# Side-chain changes in an antibody Fv against HigA

The target is the addiction module antidote protein HigA from Pseudomonadota.

Target sequence: MKNLEALHPGMVLKTMFLEPLKLSVYRVAKDIHVPQTRLSQIIAGERAITPDTALRLSKYFGLEEIFWLELQAVYDLAKQKALMKEELDAIQPFQPKNL

Starting Fv, numbered sequentially along each chain: VH: DVQLQESGPSLVKPSQTLSLTCSVTGDSITLGFGSWIRKFPGNRLEYMGYVYGETLKRYNPSLKSRISITRDTSKNQYYLDLNSVTTEDTATYYCANWLTFYWGQGTLVTVSA VL: DIVLTQSPATLSVTPGNSVSLSCRASQSVRGFLHWYQQKSHESPRLLIKAVDTRDSGIPSRFSGSGSGTDFTLSINSVETEDFGMYFCQQGNIQRTTFGGGTKLEIK

Predicted starting complex, target first:
């Protein structure tokens, strides 16, 4: 049973890229020139994909540059909205003054 | 364990909007990519696009001004809207979860005057 | 877009014999080449992902191979339940395209 409210992009990297292509975290980390622990933490859902990592992964897999950051943003927003719903509901939208 | 089932009209008139629903059972769509694929007469398959989360949507450029893919996690459903259809849009429409790894049963939509 | 050309369009085989189905890409794919089976009145079923990785529950008589632009689905000792349509697909999440299919039918 899964309790996640949104899919972490590390799970996308694992299930849609590494596993089908039979690529190890070690091999990908070596090939994109990042520490192995960075990728292992991303895949575990413990670390965000930053612009630096996103550009390296997109180049490596032949994806549009924005791909990983869009997934990360969707995940981050879903998680943050769940944490601060009451605080967000208290914010009044800007209302310009009619003259 | 996961099942996908398309539903909607089987006949649509030219210039109307084709609207389909994909109902998912056995897992939550919150964690997946929802997509639509269609199969034309003659067995040609076309990938139409996907949705991830509420707001991330990517469409086949050939359809971009006519297509909208959405979801509703409370109903565990994906939706397809295709505007301004012609007889060339006659096809069997499939929804898929995890892009193309898990397919629904398909629904034939005929576009005819 | 990458065009996938499958050949032959129709392949007739006697059960027990082995066959190979071809998928040729118009340009190199990056290992994101998948194979599906679609029987009459059924949805497509994933057989092989990423060139040569069998999906869970797929019999070992199915295997994939190839690289660059030339890919093959092999069915060793065809069984009667194997008749139907076979499609290749390329693309990860972006720019996905499909081949025109090969119909496998009883001889």
């Amino acid at each position: 049973m899964k309790n996640l409210e949104a899919l972490h992009p590390g799970m996308v990297l694992k299930t849609m890229f590494l596993e089908p292509l039979k690529l190890s975290v070690y091999r990908v980390a070596k090939d994109i020139h990042v520490p192995q622990t960075r990728l292992s933490q991303i895949i575990a859902g413990e670390r965000a994909i930053t612009p630096d990592t996103a550009l390296r992964l997109s180049k490596y897999f032949g994806l549009e540059e924005i791909f990983w950051l869009e997934l990360q943003a969707v995940y981050d927003l879903a998680k943050q909205k769940a944490l601060m719903k009451e605080e967000l509901d208290a914010i009044q939208p800007f209302q310009p003054k009619n003259l | 364990d996961v099942q996908l089932q398309e539903s909607g009209p089987s006949l649509v008139k030219p210039s109307q909007t084709l609207s389909l629903t994909c109902s998912v059972t056995g897992d939550s769509i919150t964690l997946g990519f929802g997509s639509w694929i269609r199969k034309f007469p003659g067995n040609r398959l076309e990938y139409m696009g996907y949705v991830y989360g509420e707001t991330l949507k990517r469409y086949n450029p050939s359809l971009k001004s006519r297509i909208s893919i959405t979801r509703d996690t409370s109903k565990n459903q994906y939706y397809l809207d295709l505007n301004s259809v012609t007889t060339e849009d006659t096809a069997t429409y499939y929804c898929a979860n995890w892009l193309t790894f898990y397919w629904g049963q398909g629904t034939l939509v005929t576009v005819s005057a | 877009d990458i065009v996938l050309t499958q050949s032959p369009a129709t392949l007739s085989v006697t059960p027990g014999n082995s066959v190979s189905l071809s998928c040729r890409a118009s340009q190199s794919v990056r290992g994101f080449l998948h194979w599906y089976q679609q029987k009459s009145h059924e949805s497509p079923r994933l057989l092989i992902k990423a060139v040569d990785t069998r999906d869970s529950g797929i019999p070992s008589r199915f295997s994939g191979s190839g690289s660059g632009t030339d890919f093959t689905l092999s069915i060793n000792s065809v069984e009667t339940e194997d008749f139907g349509m076979y499609f290749c697909q390329q693309g990860n999440i972006q720019r996905t395209t499909f081949g025109g299919g090969t119909k496998l039918e009883i001889k």

All structures here are modeled, so every effect on binding is a prediction rather than a measurement.

## 1. Heavy-chain Y50L/L56Q/L99R

Heavy-chain Leu56 rests against target Glu70, while Tyr50 and Leu99 graze target Phe67 and Met16. The variant is predicted to weaken binding. The new glutamine and arginine contact target Glu70 and Met16, but heavy-chain Tyr52 loses its hydrogen bond to the target Leu7 backbone, a possible cause. Only improvements are carried forward, so the starting Fv remains the parent sequence.

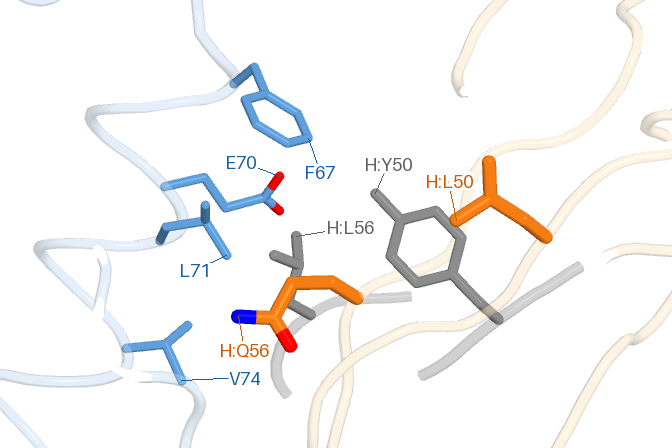
Heavy-chain Y50L/L56Q with target Phe67 and Glu70; old side chains are gray, new ones orange and target residues blue. These views use one predicted model apiece and draw its polar contacts as dashes; the text goes by what most predictions agree on, which may be fewer bonds.

## 2. Heavy-chain L56A/R58I

Both CDR-H2 residues meet target Glu70, the leucine through packing and the arginine through a salt bridge. Replacing them is predicted to be strongly deleterious. Alanine still reaches the glutamate but isoleucine makes no stable contact, which points to the lost charge pair.

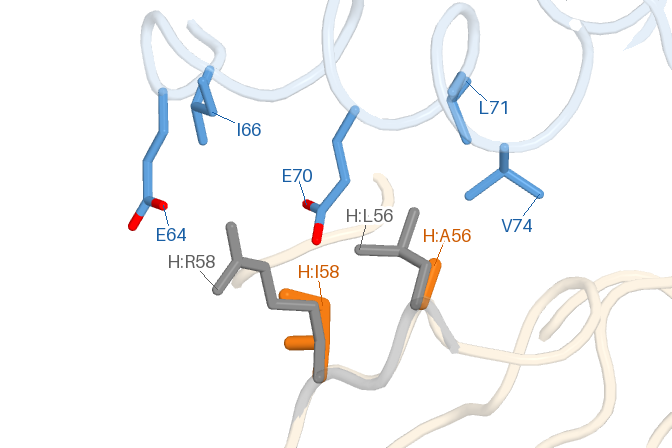
Heavy-chain L56A/R58I near target Glu70 and Val74.

## 3. Heavy-chain L31F, light-chain R30Q/N92K

Heavy-chain Leu31 contacts target Lys2 and Ala6; light-chain Arg30 meets target Gly62, and light-chain Asn92 brushes target Phe17. The set is predicted to be neutral. Phenylalanine covers target Asn3 and Ala6, glutamine hydrogen-bonds to the target Tyr60 and Gly62 backbone, and lysine lies against target Phe17 and Leu63. Light-chain Ile93 leaves target Phe17, perhaps offsetting these gains.

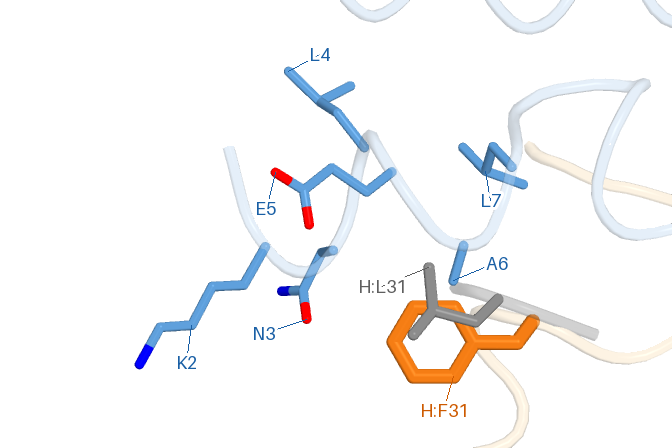
Heavy-chain L31F with target Lys2, Asn3 and Ala6.

## 4. Heavy-chain F101G, light-chain I93L

Heavy-chain Phe101 sits against target Met16, and light-chain Ile93 against target Phe17 and Phe67. The predicted effect is neutral. Glycine gives up its contact, but the new leucine meets target Met16 and Phe67, and heavy-chain Leu99 also settles on that methionine. These nonpolar neighbors may compensate for the missing ring.

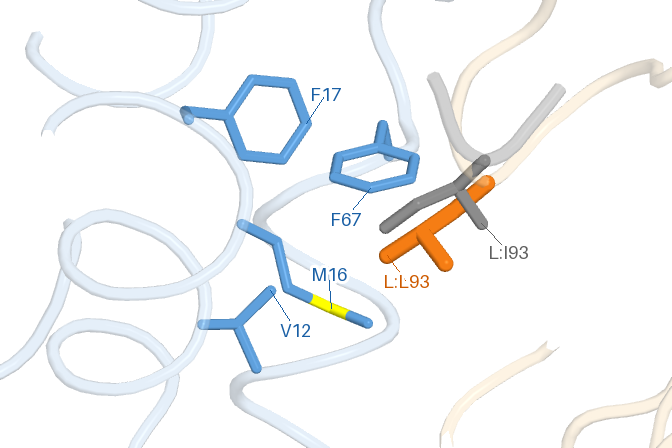
Light-chain I93L among target Met16, Phe17 and Phe67.

## 5. Heavy-chain W98Q, light-chain R30K/Q94S

Heavy-chain Trp98 covers target Leu7 and Met16, and light-chain Arg30 contacts target Gly62. Light-chain Gln94 touches target Phe67 and hydrogen-bonds to the target Glu64 backbone. Together the changes are predicted to weaken binding. All three smaller replacements only skim the target, suggesting a cumulative loss of packing.

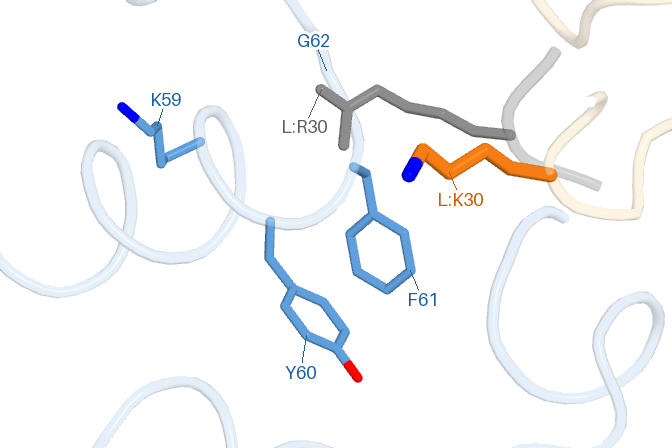
Light-chain R30K beside target Phe61 and Gly62.

## 6. Heavy-chain L31S/F101G, light-chain Q94T

The outgoing leucine contacts target Lys2 and Ala6, the phenylalanine target Met16, and the glutamine target Glu64 and Phe67. This variant is predicted to be neutral. Serine finds target Leu7, glycine makes no stable contact, and threonine retains target Phe67. The glutamine's hydrogen bond therefore seems dispensable.

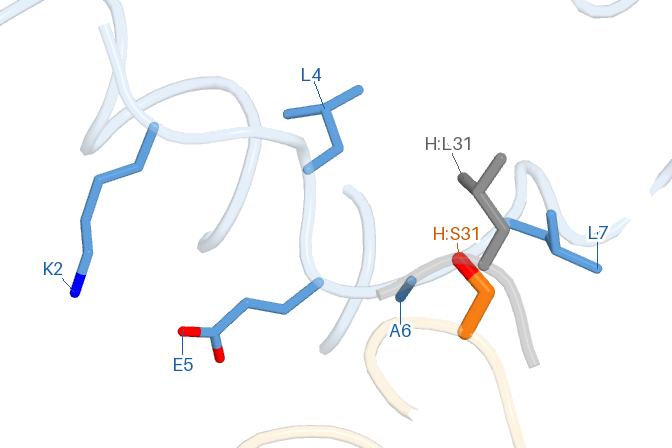
Heavy-chain L31S with target Lys2, Ala6 and Leu7.

## 7. Heavy-chain Y52I, light-chain R30Y

Heavy-chain Tyr52, in CDR-H2, lies against target Leu7, Leu71 and Val74 while hydrogen-bonding to the Leu7 backbone. Light-chain Arg30 meets target Gly62. The pair of changes is predicted to be deleterious. Isoleucine keeps only target Leu71 and has no hydroxyl to donate a hydrogen bond. That loss probably outweighs the new light-chain tyrosine's contact with target Phe61.

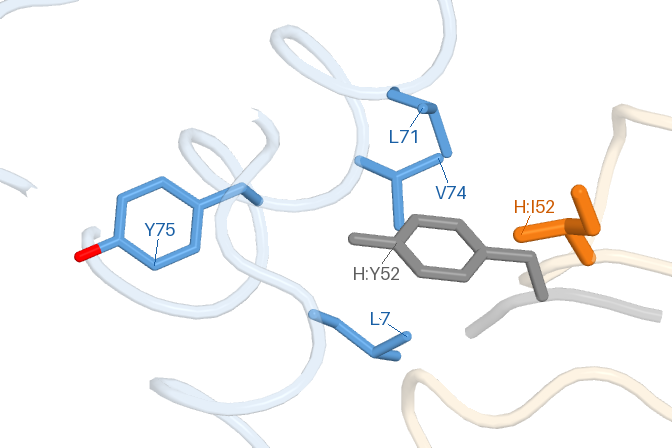
Heavy-chain Y52I with target Leu7, Leu71 and Val74.

## 8. Heavy-chain Y50H, light-chain Q94G

Heavy-chain Tyr50 grazes target Phe67, which light-chain Gln94 contacts along with target Glu64. The changes are predicted to weaken binding. Neither replacement holds a contact, so reduced coverage of target Phe67 is a plausible reason. Glycine may also loosen CDR-L3.

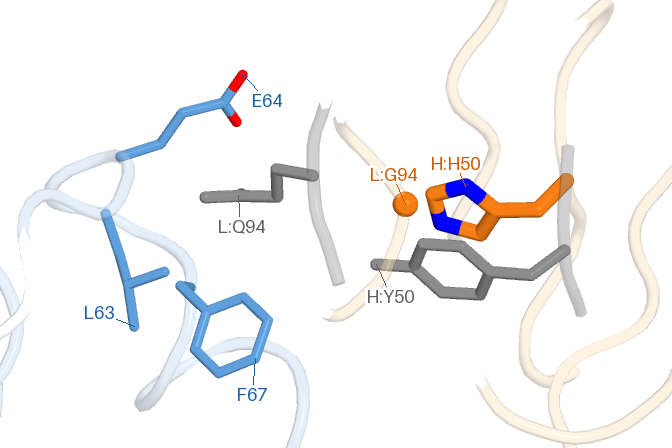
Heavy-chain Y50H and light-chain Q94G near target Glu64 and Phe67.

## 9. Heavy-chain F33Y, light-chain N92D/I93T

Heavy-chain Phe33 contacts target Val12 and Leu71. Light-chain Asn92 brushes target Phe17, and light-chain Ile93 covers target Phe17 and Phe67. The variant is predicted to be strongly deleterious. The complex cannot be modeled reliably, so contacts offer no explanation, though burying polar groups against this hydrophobic surface could be costly.

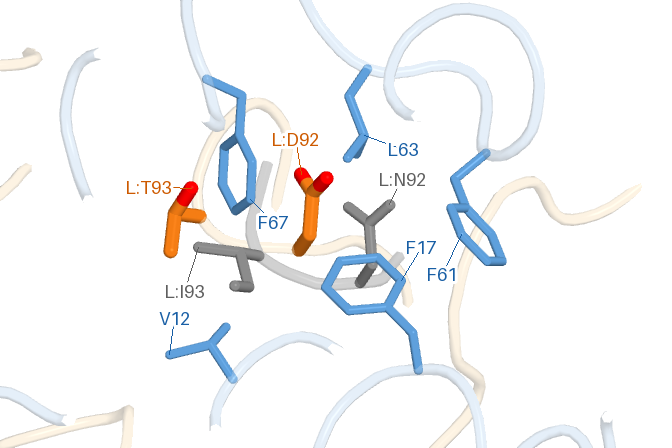
Light-chain N92D/I93T with target Phe17 and Phe67.

## 10. Heavy-chain T30Y/W98M

Heavy-chain Thr30 touches target Glu5, and heavy-chain Trp98 spans target Leu7 and Met16. Exchanging them is predicted to be neutral. Tyrosine reaches target Asn3 and Leu7, while methionine only skims target Met16. Either the tryptophan contributes little or the tyrosine makes up for it.

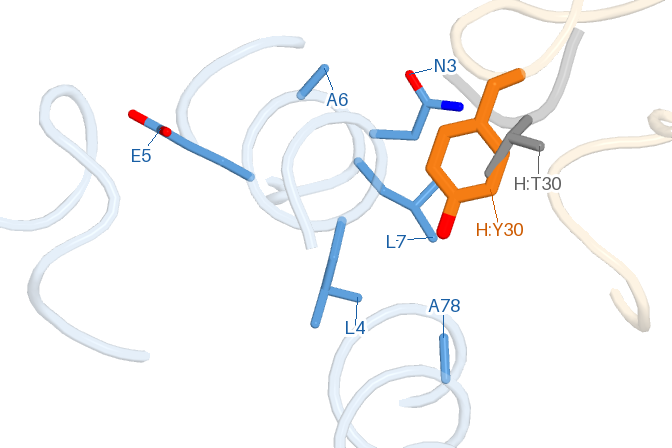
Heavy-chain T30Y beside target Asn3, Glu5 and Leu7.

## 11. Heavy-chain T30I/Y52R, light-chain G31T

Heavy-chain Thr30 meets target Glu5, heavy-chain Tyr52 bonds to the target Leu7 backbone, and light-chain Gly31 grazes target Leu21. The combination is predicted to weaken binding greatly. Arginine makes only glancing contacts, and the other replacements none that last. The Fv shifts, and light-chain Asp52 loses its salt bridge to target Lys22. A charge probably suits the tyrosine's nonpolar site poorly.

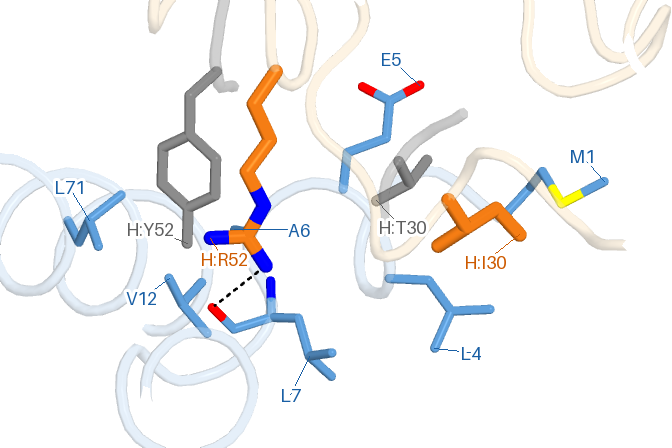
Heavy-chain T30I/Y52R with target Glu5, Leu7 and Leu71.

## 12. Heavy-chain F101R, light-chain G31K/T53V

Heavy-chain Phe101 contacts target Met16, light-chain Gly31 brushes target Leu21, and light-chain Thr53 meets target Lys22. The predicted effect is deleterious. Valine preserves its contact, but neither new positive side chain finds a partner. Since variants with glycine at heavy-chain 101 are tolerated, the added charges may matter more than the lost ring.

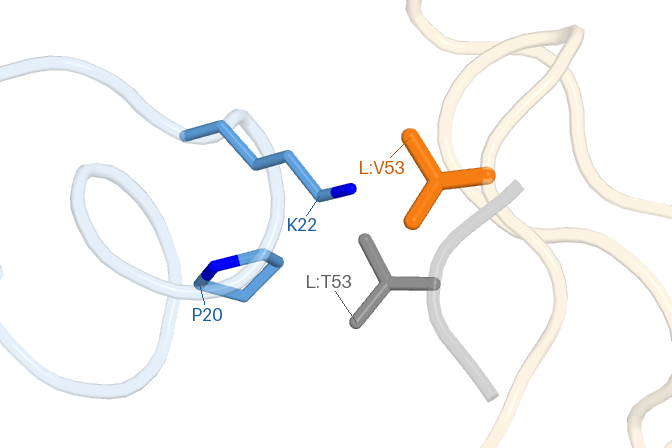
Light-chain T53V near target Pro20 and Lys22.

## 13. Heavy-chain Y50M/Y52N, light-chain T53S

Heavy-chain Tyr50 skims target Phe67, heavy-chain Tyr52 covers target Leu7, Leu71 and Val74, and light-chain Thr53 touches target Lys22. This variant is predicted to be strongly deleterious. Methionine holds no contact, while asparagine and serine just reach target Leu71 and Lys22. Losing heavy-chain Tyr52's ring and hydrogen bond is likely the main cost.

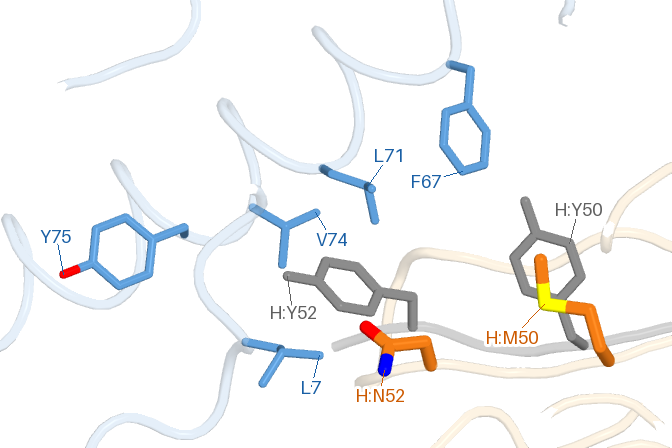
Heavy-chain Y50M/Y52N with target Leu7, Phe67 and Leu71.

## 14. Heavy-chain Y52F/G53S, light-chain F32H

Heavy-chain Tyr52 bonds to target Leu7, its neighbor Gly53 grazes target Val74, and light-chain Phe32 spans target Phe17 and Leu21. The changes are predicted to weaken binding sharply. The new phenylalanine keeps target Leu71 and Val74 but loses Leu7, serine makes no stable contact, and histidine retains only target Leu21. The tyrosine hydroxyl may be important, although this variant does not isolate it.

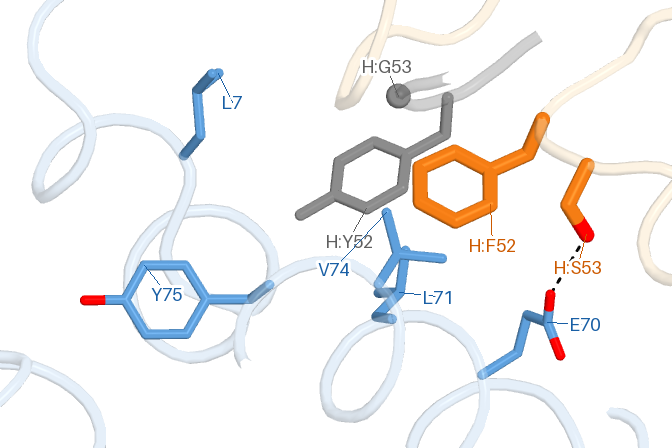
Heavy-chain Y52F/G53S beside target Leu7, Leu71 and Val74.

## 15. Heavy-chain E54D/L99D

Heavy-chain Glu54 has no stable target contact, and heavy-chain Leu99 brushes target Met16. The pair of changes is predicted to be beneficial, and this variant becomes the parent sequence. Neither aspartate adds a contact, but heavy-chain Phe33 gains target Met16 and heavy-chain Tyr52 gains target Val12. The benefit may be indirect, arising from how the loops settle.

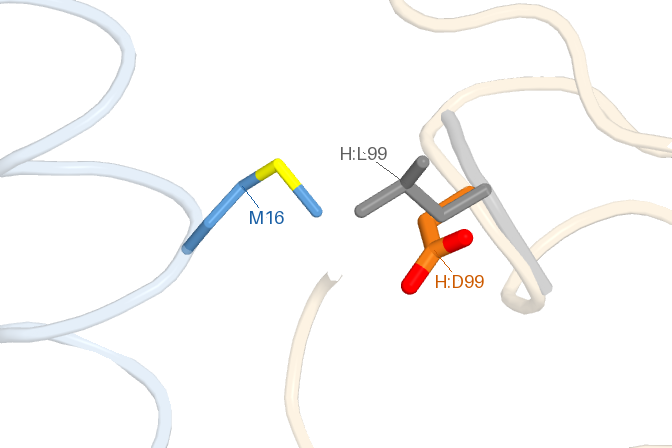
Heavy-chain L99D next to target Met16.

## 16. Heavy-chain Y52Q, light-chain F32V/I93M

Heavy-chain Tyr52 now contacts target Leu7, Val12, Leu71 and Val74, while light-chain Phe32 and Ile93 share target Phe17. Replacing all three is predicted to be deleterious. Glutamine keeps only target Leu7, without the hydrogen bond; valine keeps target Leu21, and methionine target Met16 and Phe67. The two lost rings probably leave the hydrophobic surface less well covered.

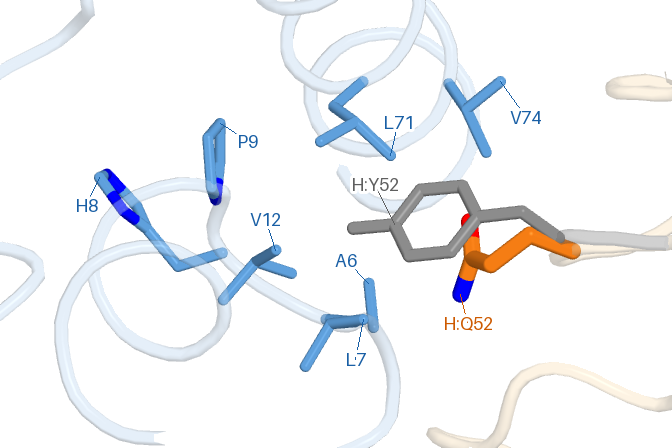
Heavy-chain Y52Q among target Leu7, Val12 and Leu71.

## 17. Heavy-chain G34W, light-chain I93L/Q94T

Heavy-chain Gly34 makes no lasting target contact. Light-chain Ile93 covers target Met16, Phe17 and Phe67, and light-chain Gln94 meets target Leu63, Glu64 and Phe67. The variant is predicted to strengthen binding and becomes the parent sequence.

Leucine keeps target Met16 and Phe67, threonine only grazes the target, and tryptophan has no stable contact with it. Elsewhere, heavy-chain Asp54 gains a salt bridge to target Lys81. Both light-chain changes appear in earlier neutral variants, so the tryptophan may help by reshaping the Fv, but it is never tested alone.

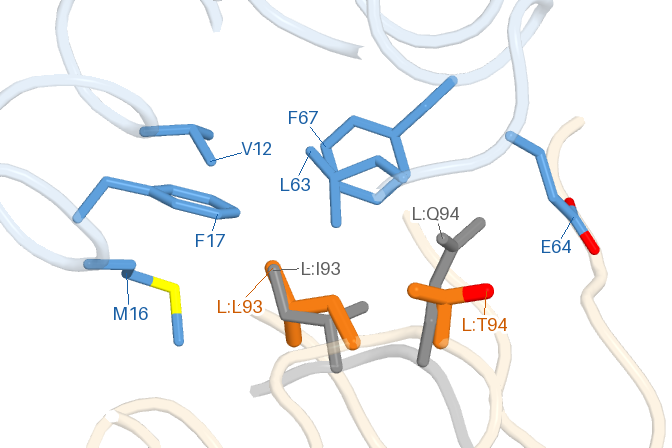
Light-chain I93L/Q94T with target Met16, Glu64 and Phe67.

## 18. Heavy-chain R58S, light-chain T53I/L93D

Heavy-chain Arg58 pairs with target Glu70 and hydrogen-bonds to the target Phe67 backbone. Light-chain Thr53 bonds to target Lys22, and light-chain Leu93 covers target Met16 and Phe67. The set is predicted to be strongly deleterious. Serine loses the arginine's contacts, isoleucine touches target Lys22 without bonding, and aspartate moves to target Leu63. Salt bridges to target Lys22 and Lys81 also vanish. Lost charge pairs and lost hydrophobic packing likely both contribute.

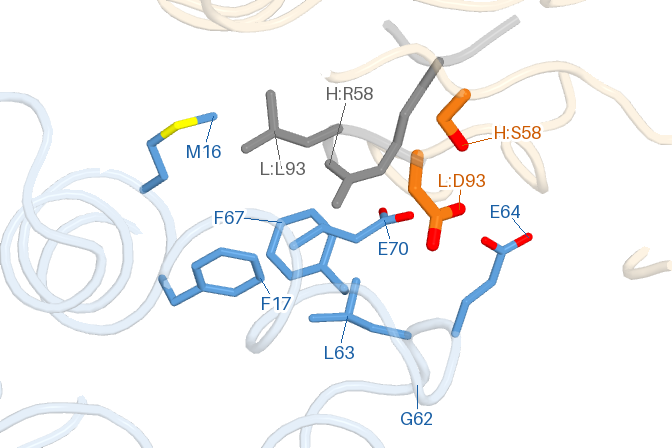
Heavy-chain R58S and light-chain L93D with target Met16, Phe67 and Glu70.

## What the predictions favor

Variant 17 is the best design and is predicted to bind far better than the starting Fv. It carries heavy-chain G34W/E54D/L99D and light-chain I93L/Q94T.

Final sequence: VH: DVQLQESGPSLVKPSQTLSLTCSVTGDSITLGFWSWIRKFPGNRLEYMGYVYGDTLKRYNPSLKSRISITRDTSKNQYYLDLNSVTTEDTATYYCANWDTFYWGQGTLVTVSA VL: DIVLTQSPATLSVTPGNSVSLSCRASQSVRGFLHWYQQKSHESPRLLIKAVDTRDSGIPSRFSGSGSGTDFTLSINSVETEDFGMYFCQQGNLTRTTFGGGTKLEIK

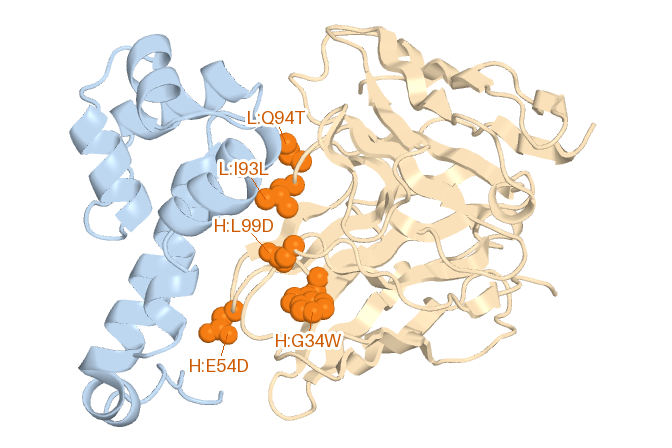
The final complex, with the target pale blue, the binder pale orange and side chains that differ from the start as orange spheres.

The predictions favor nonpolar cover for the target's hydrophobic helices: heavy-chain Phe33 over target Val12, Met16 and Leu71, light-chain Phe32 over target Phe17 and Leu21, and leucine or isoleucine at light-chain 93 against target Phe67.

They also favor heavy-chain Tyr52, which combines ring packing with a hydrogen bond to the target backbone, and heavy-chain Arg58 opposite target Glu70. Every variant replacing either fares worse, though always alongside other changes. Light-chain Asp52 and heavy-chain Asp54 supply negative partners for target Lys22 and Lys81.

Heavy-chain 31 appears tolerant, and positions with little direct contact are worth exploring. The models argue against shrinking the main contact residues, adding unpaired positive charges, or putting polar side chains in place of those that cover target Phe17 and Phe67.